# Designing a minibinder for a Veillonellaceae phosphoglycerate mutase family protein

Target sequence: MKTIWFVRHGESVADRGEATENPQFIFLSSAGITQAGTFAERFPWQPELILTSPYLPAEQTALKMIARFPEAATGIWECVREFVCLSPGRFVSTTSAERQPALAAYWQREDPDFVDGPGAESYRQLAARTEHMWELLSRRRERHILIFSHSRFISNVLLQYYHPGLAAETYMRLFPREKVIPPCTVQEVQVFQ

Starting binder, 63 residues: MSKGEGPLGLMRFIIDKYIDKLSPEEAFKIAAEELKQFGPSQRELDLAEELFKEEWEEAKAAR

Co-folded model of the target and the binder:
């Protein structure tokens, strides 16, 4: 049995309403940096493997934990990066609030194969790389795994965990489009073997 | 901390390599060249420099 802790990164400048450009370069806010440090300080378990998304806010958050547990194995997994459903080039220097109408239109389309443009991915691609993550985790020997990731990705992980074996269309309709996982919130799952 | 690192891991590698040899400004010039692989805008590089200097001060204090 493996215990896996999915952690949403600390508060980012985008969470505070700042305009952003490249999703890979969204920085933690000052409060987010403090949250990450406090989270690492107070985490009650000893991870054997610490994984992070390659996106900056997740990296910044994970690094505090890595510093606390220097004997843990570490890695960066592309598959746990955030879901980018809107093409970044269409929304340069926009806030999350400014993007909300486009985001609502995206989900209302209910098309798991729709791709908004360069740099975006379809829902089916998100679902596939979530399945790939489960596959990679099944090959790991570690029993206590900590994964720093993002709100939409973790929401999709939980959807597959609690409702296995659904079609991508069904997962997309069930996706909690209104939910934002709070900073440094831990979601624990148990996987056999 | 190894191959496949994101922007922060890369910057910390550069800090560890040059912290006793260069100024943070000189070291960031090296880091900025490496960060080009991620396609940052100039604004993003300016923000990365601020983060680099903060990480530099933390690394220095830890020594």
């Amino acid at each position: 049995m493996k215990t896996i802790w999915f952690v949403r990164h600390g508060e980012s400048v985008a969470d505070r309403g700042e305009a952003t450009e490249n999703p890979q370069f969204i920085f933690l806010s000052s409060a987010g940096i403090t949250q990450a440090g406090t989270f690492a300080e107070r985490f009650p378990w000893q991870p054997e493997l610490i994984l992070t998304s390659p996106y900056l806010p997740a990296e910044q958050t994970a690094l505090k934990m890595i510093a606390r547990f220097p004997e843990a194995a570490t890695g960066i997994w592309e598959c746990v990066r955030e879901f980018v459903c809107l093409s970044p080039g269409r929304f340069v220097s926009t806030t999350s609030a400014e993007r909300q109408p486009a985001l609502a239109a995206y989900w209302q389309r209910e098309d798991p194969d729709f791709v908004d443009g360069p740099g975006a991915e379809s829902y089916r691609q998100l679902a596939a790389r979530t399945e790939h993550m489960w596959e990679l985790l099944s090959r790991r020997r570690e029993r206590h795994i900590l994964i720093f990731s993002h709100s939409r990705f973790i929401s999709n992980v939980l959807l597959q965990y609690y409702h296995p074996g659904l079609a991508a269309e069904t997962y997309m309709r069930l996706f909690p489009r209104e939910k934002v996982i709070p900073p440094c919130t831990v979601q624990e799952v148990q996987v056999f073997q | 901390m190894s191959k496949g690192e994101g922007p922060l891991g890369l910057m910390r590698f550069i800090i560890d390599k040059y912290i006793d040899k260069l100024s943070p400004e000189e070291a960031f010039k090296i880091a900025a060249e490496e960060l080009k692989q991620f396609g940052p805008s100039q604004r993003e590089l300016d923000l990365a420099e601020e983060l680099f200097k903060e990480e530099w001060e933390e690394a220095k204090a830890a020594r």

The site combines a target loop carrying Glu21, Asn22, Phe25 and Phe27 with a helical surface carrying Leu56, Glu59, Gln60 and Leu63. The binder's first helix meets mainly the helical surface, while its second and third helices gather around the loop.

None of these binders has been made or assayed, so every structure and outcome is a computed prediction. Each round mutates the best binder so far, the parent sequence, and is compared with it.

## Round 1: Met12 and Lys47

Problem: The binder takes methionine in place of Arg12, which touches target Leu63, and lysine in place of Leu47, which rests on target Phe27. What follows?

Solution: The pair brings a large predicted gain and becomes the parent sequence. Met12 has no stable contact, while Lys47 keeps Phe27 and forms a salt bridge with target Glu18. Binder Pro7 and Phe38 also reach target Gln24. Lysine plausibly suits this spot by offering both a hydrocarbon stem and a charged tip, though neither mutation is tried alone.

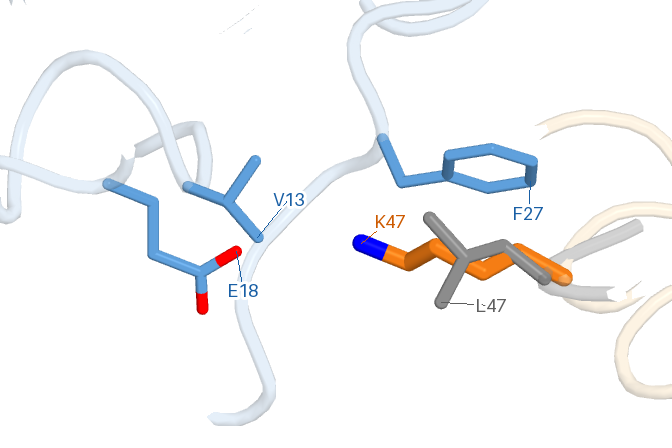
Lysine in place of Leu47 near target Glu18 and Phe27, with the old side chain gray, the new one orange and target residues blue. Dashes in these pictures mark polar contacts in a single prediction; the discussion ignores those that don't recur across predictions.

## Round 2: Ala51

Problem: In the binder's third helix, Leu51 lies against target Phe27 and Gln60. What does alanine in place of Leu51 do?

Solution: It is predicted to be strongly deleterious, and the parent sequence stays. The binder has no reliable placement, probably because a methyl group cannot cover the surface that leucine buries.

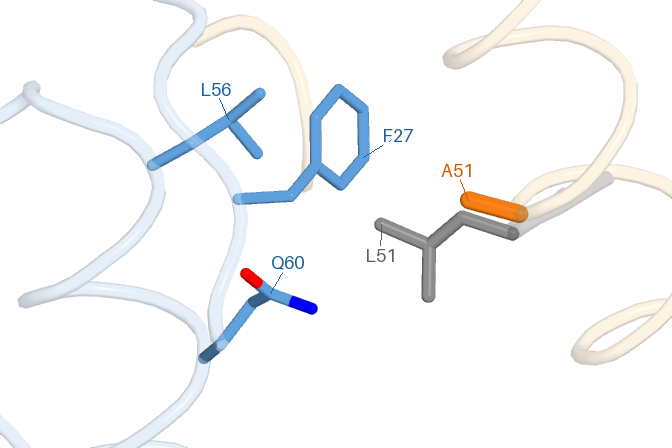
Alanine in place of Leu51, with target Phe27, Leu56 and Gln60.

## Round 3: Asp2 and Lys35

Problem: Binder Ser2 grazes target Ile76, and binder Leu35 grazes target Phe25. How do aspartate in place of Ser2 and lysine in place of Leu35 fare?

Solution: They rank far worse and are dropped. No trustworthy complex emerges. Charges beside nonpolar groups may be costly, but the blame cannot be divided.

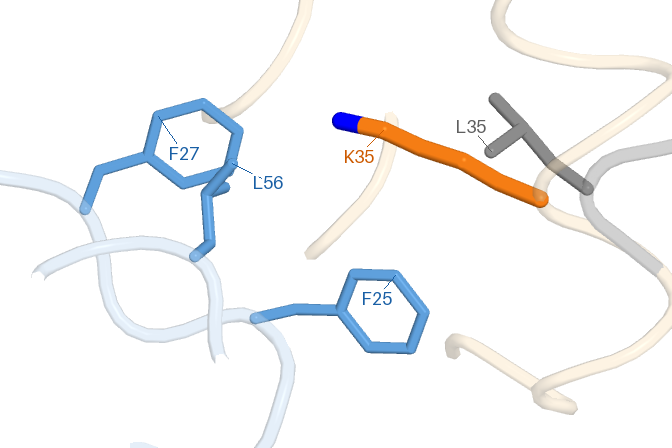
Lysine in place of Leu35, with target Phe25, Phe27 and Leu56.

## Round 4: Thr7 and Thr40

Problem: Binder Pro7 and Pro40 both touch target Phe25, and Pro7 also meets target Gln24. What comes of threonine in place of each?

Solution: The predicted loss is large, so both prolines stay. The variant's position is uncertain. Proline stiffens the backbone and stacks well on aromatic rings, and either property may be missed.

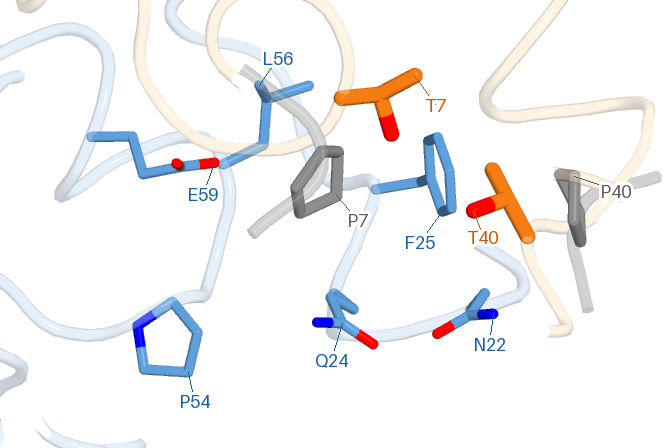
Threonine in place of Pro7 and Pro40, laid onto the parent pose near target Gln24 and Phe25.

## Round 5: Val10 and Leu12

Problem: Neither Leu10 nor Met12, in the binder's first helix, holds a steady target contact. What about valine in place of Leu10 and leucine in place of Met12?

Solution: This is predicted to be beneficial and is carried forward. Val10 stays off the target, but Leu12 nestles against target Leu63, a nonpolar match that may explain the gain. Binder Gly39 adds a backbone hydrogen bond to target Asn22, while Pro7 loses target Gln24.

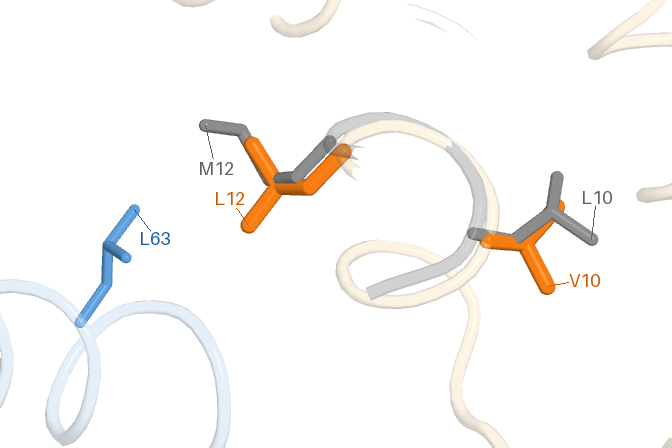
Leucine in place of Met12 and valine in place of Leu10, with target Leu63.

## Round 6: His41 and Tyr47

Problem: Binder Ser41 hydrogen-bonds to target Glu21, and Lys47 lies on target Phe27. How do histidine in place of Ser41 and tyrosine in place of Lys47 compare?

Solution: They are predicted to weaken binding greatly and are discarded. His41 touches Glu21 without the hydrogen bond, and Tyr47 still meets Phe27. The missing bond, or the lost positive charge near an acidic loop, could be responsible.

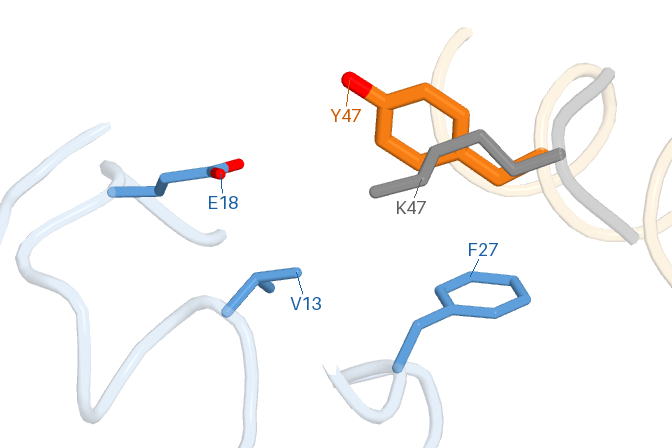
Tyrosine in place of Lys47, with target Val13, Glu18 and Phe27.

## Round 7: Asp44 and Tyr55

Problem: Binder Glu44 touches target Phe25 and hydrogen-bonds to the backbone of target Asn22, close to the like charge of target Glu21. Binder Glu55 brushes target Leu63. What do aspartate in place of Glu44 and tyrosine in place of Glu55 bring?

Solution: They bring a predicted loss and are not kept. Tyr55 settles on Leu63. Asp44 retains Phe25 and the nearby like charge but loses the hydrogen bond, perhaps because it is too short.

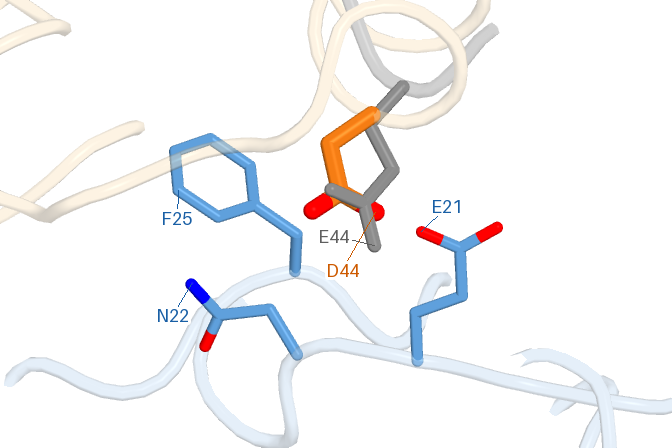
Aspartate in place of Glu44, with target Glu21, Asn22 and Phe25.

## Round 8: Phe35 and Lys40

Problem: Binder Leu35 and Pro40 both contact target Phe25 in this parent sequence. What happens with phenylalanine in place of Leu35 and lysine in place of Pro40?

Solution: The pair is predicted to be severely damaging and is rejected. No dependable binding mode appears. Both variants lacking Pro40 fare this way, which suggests the proline matters, though each has a second mutation.

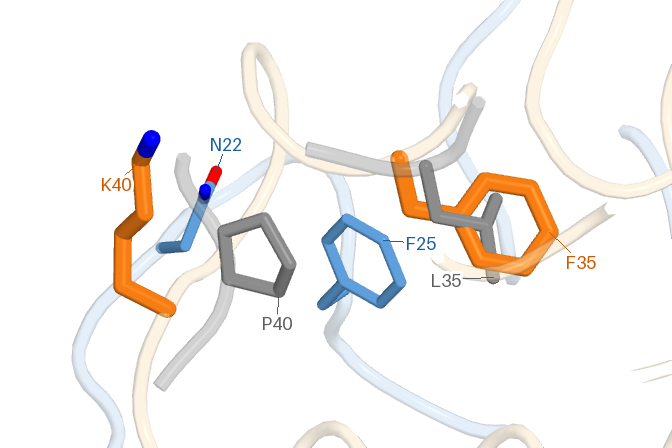
Lysine in place of Pro40 and phenylalanine in place of Leu35, laid onto the parent pose beside target Asn22 and Phe25.

## Round 9: Glu18

Problem: Tyr18, in the binder's first helix, has no lasting target contact. What is the effect of glutamate in place of Tyr18?

Solution: It ranks better and joins the parent sequence. The glutamate makes no steady contact either, so the interface offers no explanation. An effect on the binder's own helix is possible.

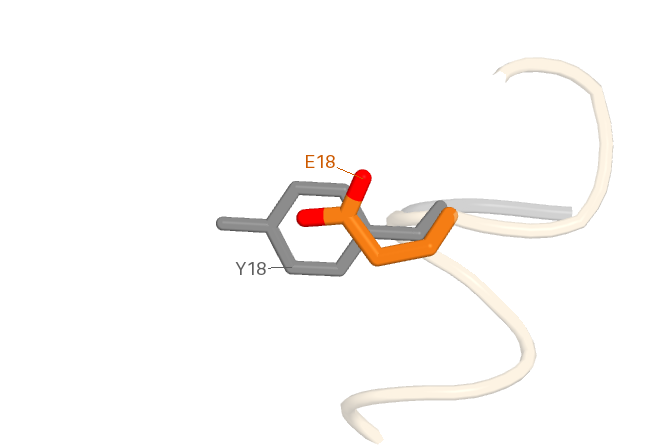
Glutamate in place of binder Tyr18, with no target residue close enough to draw.

## Round 10: Met55

Problem: Binder Glu55 only skims target Leu63. How does methionine in place of Glu55 fare?

Solution: It is predicted to be deleterious, so glutamate stays. Met55 finds no stable partner. Binder Leu8 and Leu12 both lose Leu63, although Leu8 gains target Leu56, so the cost may come from a shifted first helix.

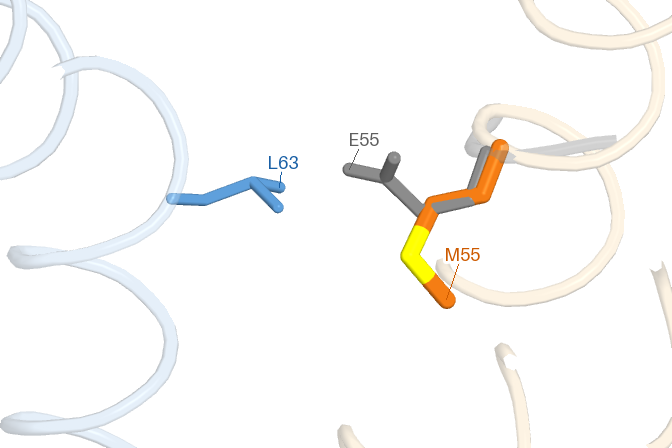
Methionine in place of Glu55, with target Leu63.

## Round 11: His9 and Ser13

Problem: The backbone of binder Gly9 hydrogen-bonds to target Glu59, while binder Phe13 has no steady contact. What follows from histidine in place of Gly9 and serine in place of Phe13?

Solution: The pair is predicted to strengthen binding and becomes the parent sequence. His9 keeps the bond and leans on target Ile76, while Ser13 stays clear. The binder's N-terminal tail also docks: Ser2 touches target Trp77, and Ser2 and Gly4 form backbone-to-backbone hydrogen bonds with target Glu78 and Ile76, respectively. This wider interface probably underlies the gain, which belongs to the pair.

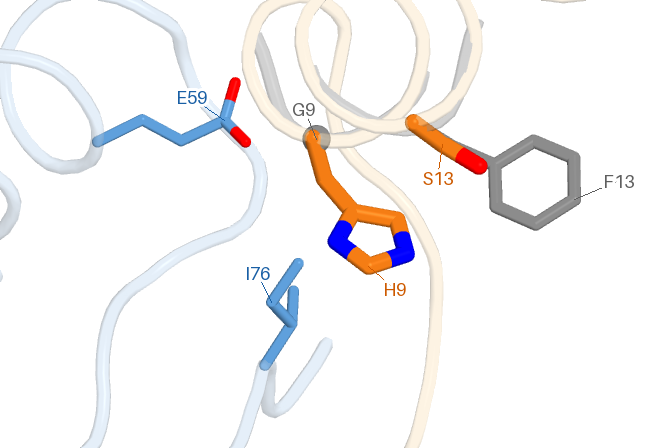
Histidine in place of Gly9 and serine in place of Phe13, with target Glu59 and Ile76.

## Round 12: Gly41 and Phe51

Problem: Binder Ser41 bonds to target Glu21, and Leu51 spans target Phe27 and Gln60. What do glycine in place of Ser41 and phenylalanine in place of Leu51 do?

Solution: The variant ranks worse and is set aside. Gly41 lacks the bonding hydroxyl, Phe51 keeps only Phe27, and binder Ser2 loses its bond to target Glu78. With alanine's result, this hints that position 51 needs leucine's shape as well as bulk.

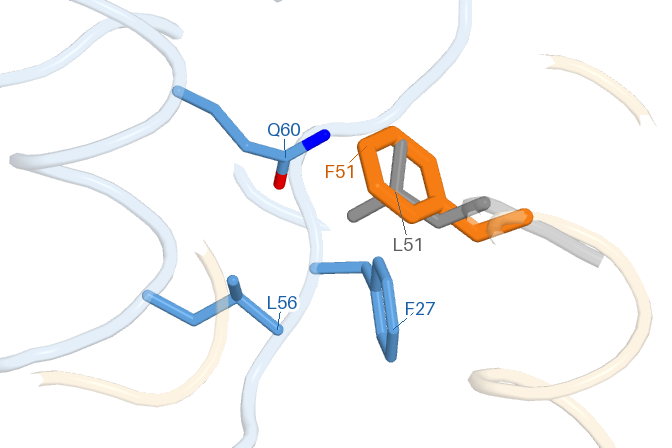
Phenylalanine in place of Leu51, with target Phe27, Leu56 and Gln60.

## Round 13: His1 and Leu38

Problem: Binder Met1 grazes target His132 and Leu136. Binder Phe38 touches target Gln24 and Phe25, and its backbone bonds to target Asn22. What about histidine in place of Met1 and leucine in place of Phe38?

Solution: They are predicted to be neutral and are not adopted. His1 brushes target Glu78, and Leu38 keeps all of phenylalanine's contacts, so a ring seems unnecessary. Binder Glu5 gains a backbone bond to Gln24 as Ser2 loses target Trp77.

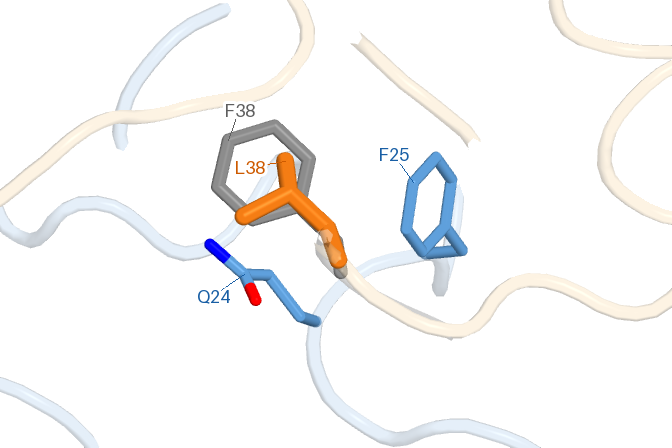
Leucine in place of Phe38, with target Gln24 and Phe25.

## Round 14: Leu1 and Asp43

Problem: Binder Met1 has only those glancing contacts, while Arg43 forms a salt bridge with target Glu21 and a hydrogen bond to target Ser93. How do leucine in place of Met1 and aspartate in place of Arg43 fare?

Solution: They rank about level with the parent sequence, which stays. Neither holds a target contact, binder Ser41 loses its Glu21 bond, and Ser2 loses target Trp77 and Glu78. The contacts do not explain why this costs so little.

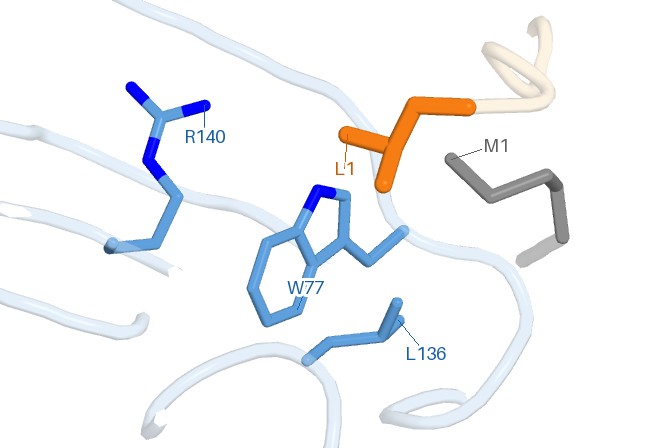
Leucine in place of Met1, with the old binder laid onto the new pose near target Trp77, Leu136 and Arg140.

## Round 15: Met35

Problem: Binder Leu35 now touches target Phe25 only lightly. What does methionine in place of Leu35 change?

Solution: It is predicted to be tolerated, with no gain, so leucine remains. Met35 meets Phe25 more fully, while binder Ser2 loses target Trp77. Either flexible nonpolar side chain seems adequate.

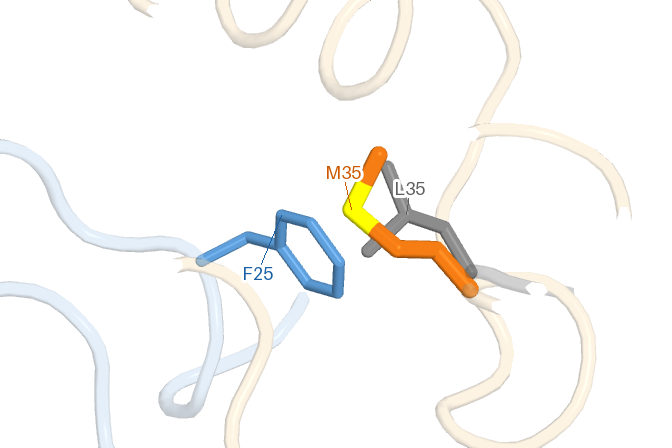
Methionine in place of Leu35, with target Phe25.

## Round 16: Ser6 and Gly9

Problem: Binder Gly6 skims target Gln24, Pro54, Glu59 and Ile76, and His9 engages the last two. What comes of serine in place of Gly6 and glycine in place of His9?

Solution: A predicted loss leaves the parent sequence standing. Ser6 touches Pro54 and bonds to Glu59, but Gly9 only grazes Glu59, and the tail loses its contacts with target Ile76, Trp77 and Glu78. His9 may help seat the tail, though Ser6 could also dislodge it.

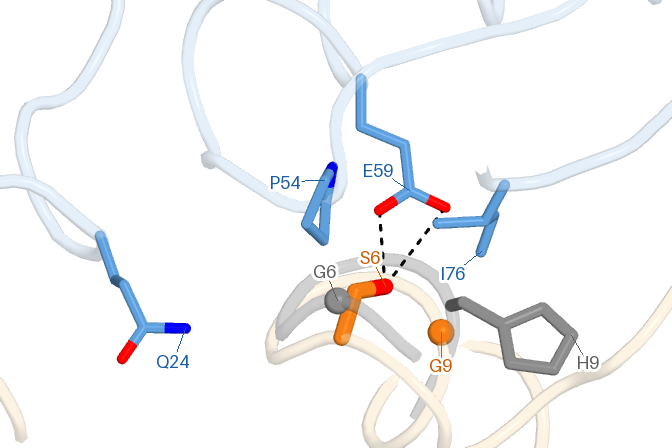
Serine in place of Gly6 and glycine in place of His9, with target Gln24, Pro54, Glu59 and Ile76.

## Round 17: Leu2 and Tyr38

Problem: Binder Ser2 touches target Trp77 and Cys79 and hydrogen-bonds to target Glu78 and His132. Binder Phe38 meets target Asn22, Gln24 and Phe25. How do leucine in place of Ser2 and tyrosine in place of Phe38 compare?

Solution: The pair is predicted to be damaging and is not retained. Tyr38 preserves its contacts, but Leu2 merely brushes target residues 74 to 76. Binder Gly4 and Gly39 lose their backbone bonds. A displaced tail is the likelier cause.

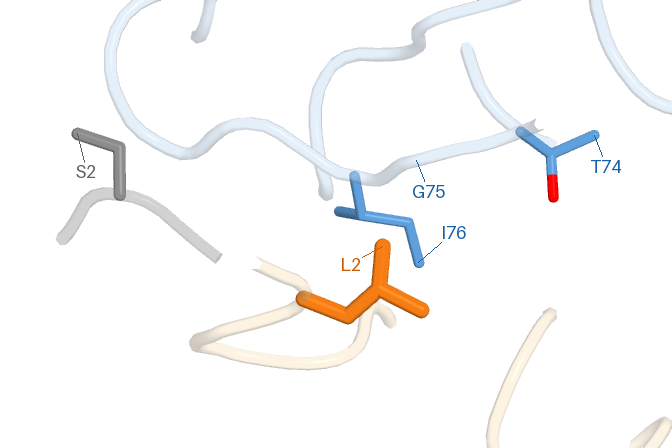
Leucine in place of Ser2, with the old binder laid onto the new pose near target Thr74, Gly75 and Ile76.

## The final design

The best design is the one from round 11: MSKGEGPLHVMLSIIDKEIDKLSPEEAFKIAAEELKQFGPSQRELDKAEELFKEEWEEAKAAR

It carries His9, Val10, Leu12, Ser13, Glu18 and Lys47, ranks far better than the start, and has a confidently predicted interface.

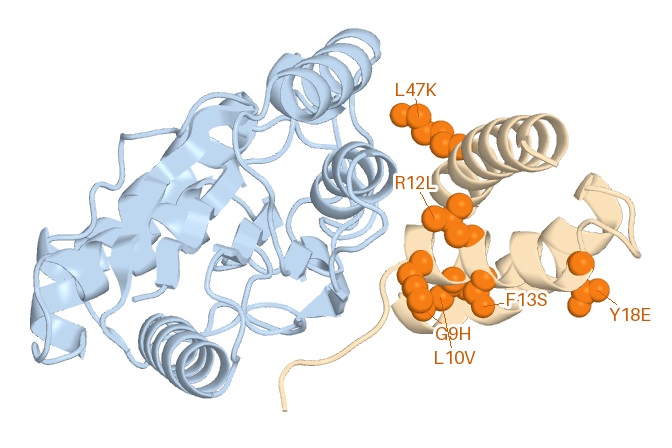
The final complex, target pale blue and binder pale orange, with side chains that differ from the start as orange spheres.

## What this target wants

The predictions favor nonpolar cover on the target's exposed hydrophobic residues: binder Pro7, Pro40 and phenylalanine or leucine at 38 around target Phe25, Leu51 on target Phe27, and Leu8 and Leu12 on target Leu63.

Along the target's acidic loop, they favor binder Lys47 reaching target Glu18, Ser41 bonding to target Glu21, and a glutamate at 44 long enough to reach target Asn22. Binder Arg43 appears dispensable despite its salt bridge. At the other end, they favor binder His9 against target Ile76 and a small, polar Ser2 in a tail that pairs with the target's backbone.

The clearest mutations to avoid are alanine at binder position 51 and methionine at 55. Evidence from paired mutations also argues against replacing either proline, shortening Glu44, putting rings at 41 and 47, or placing lysine at 35.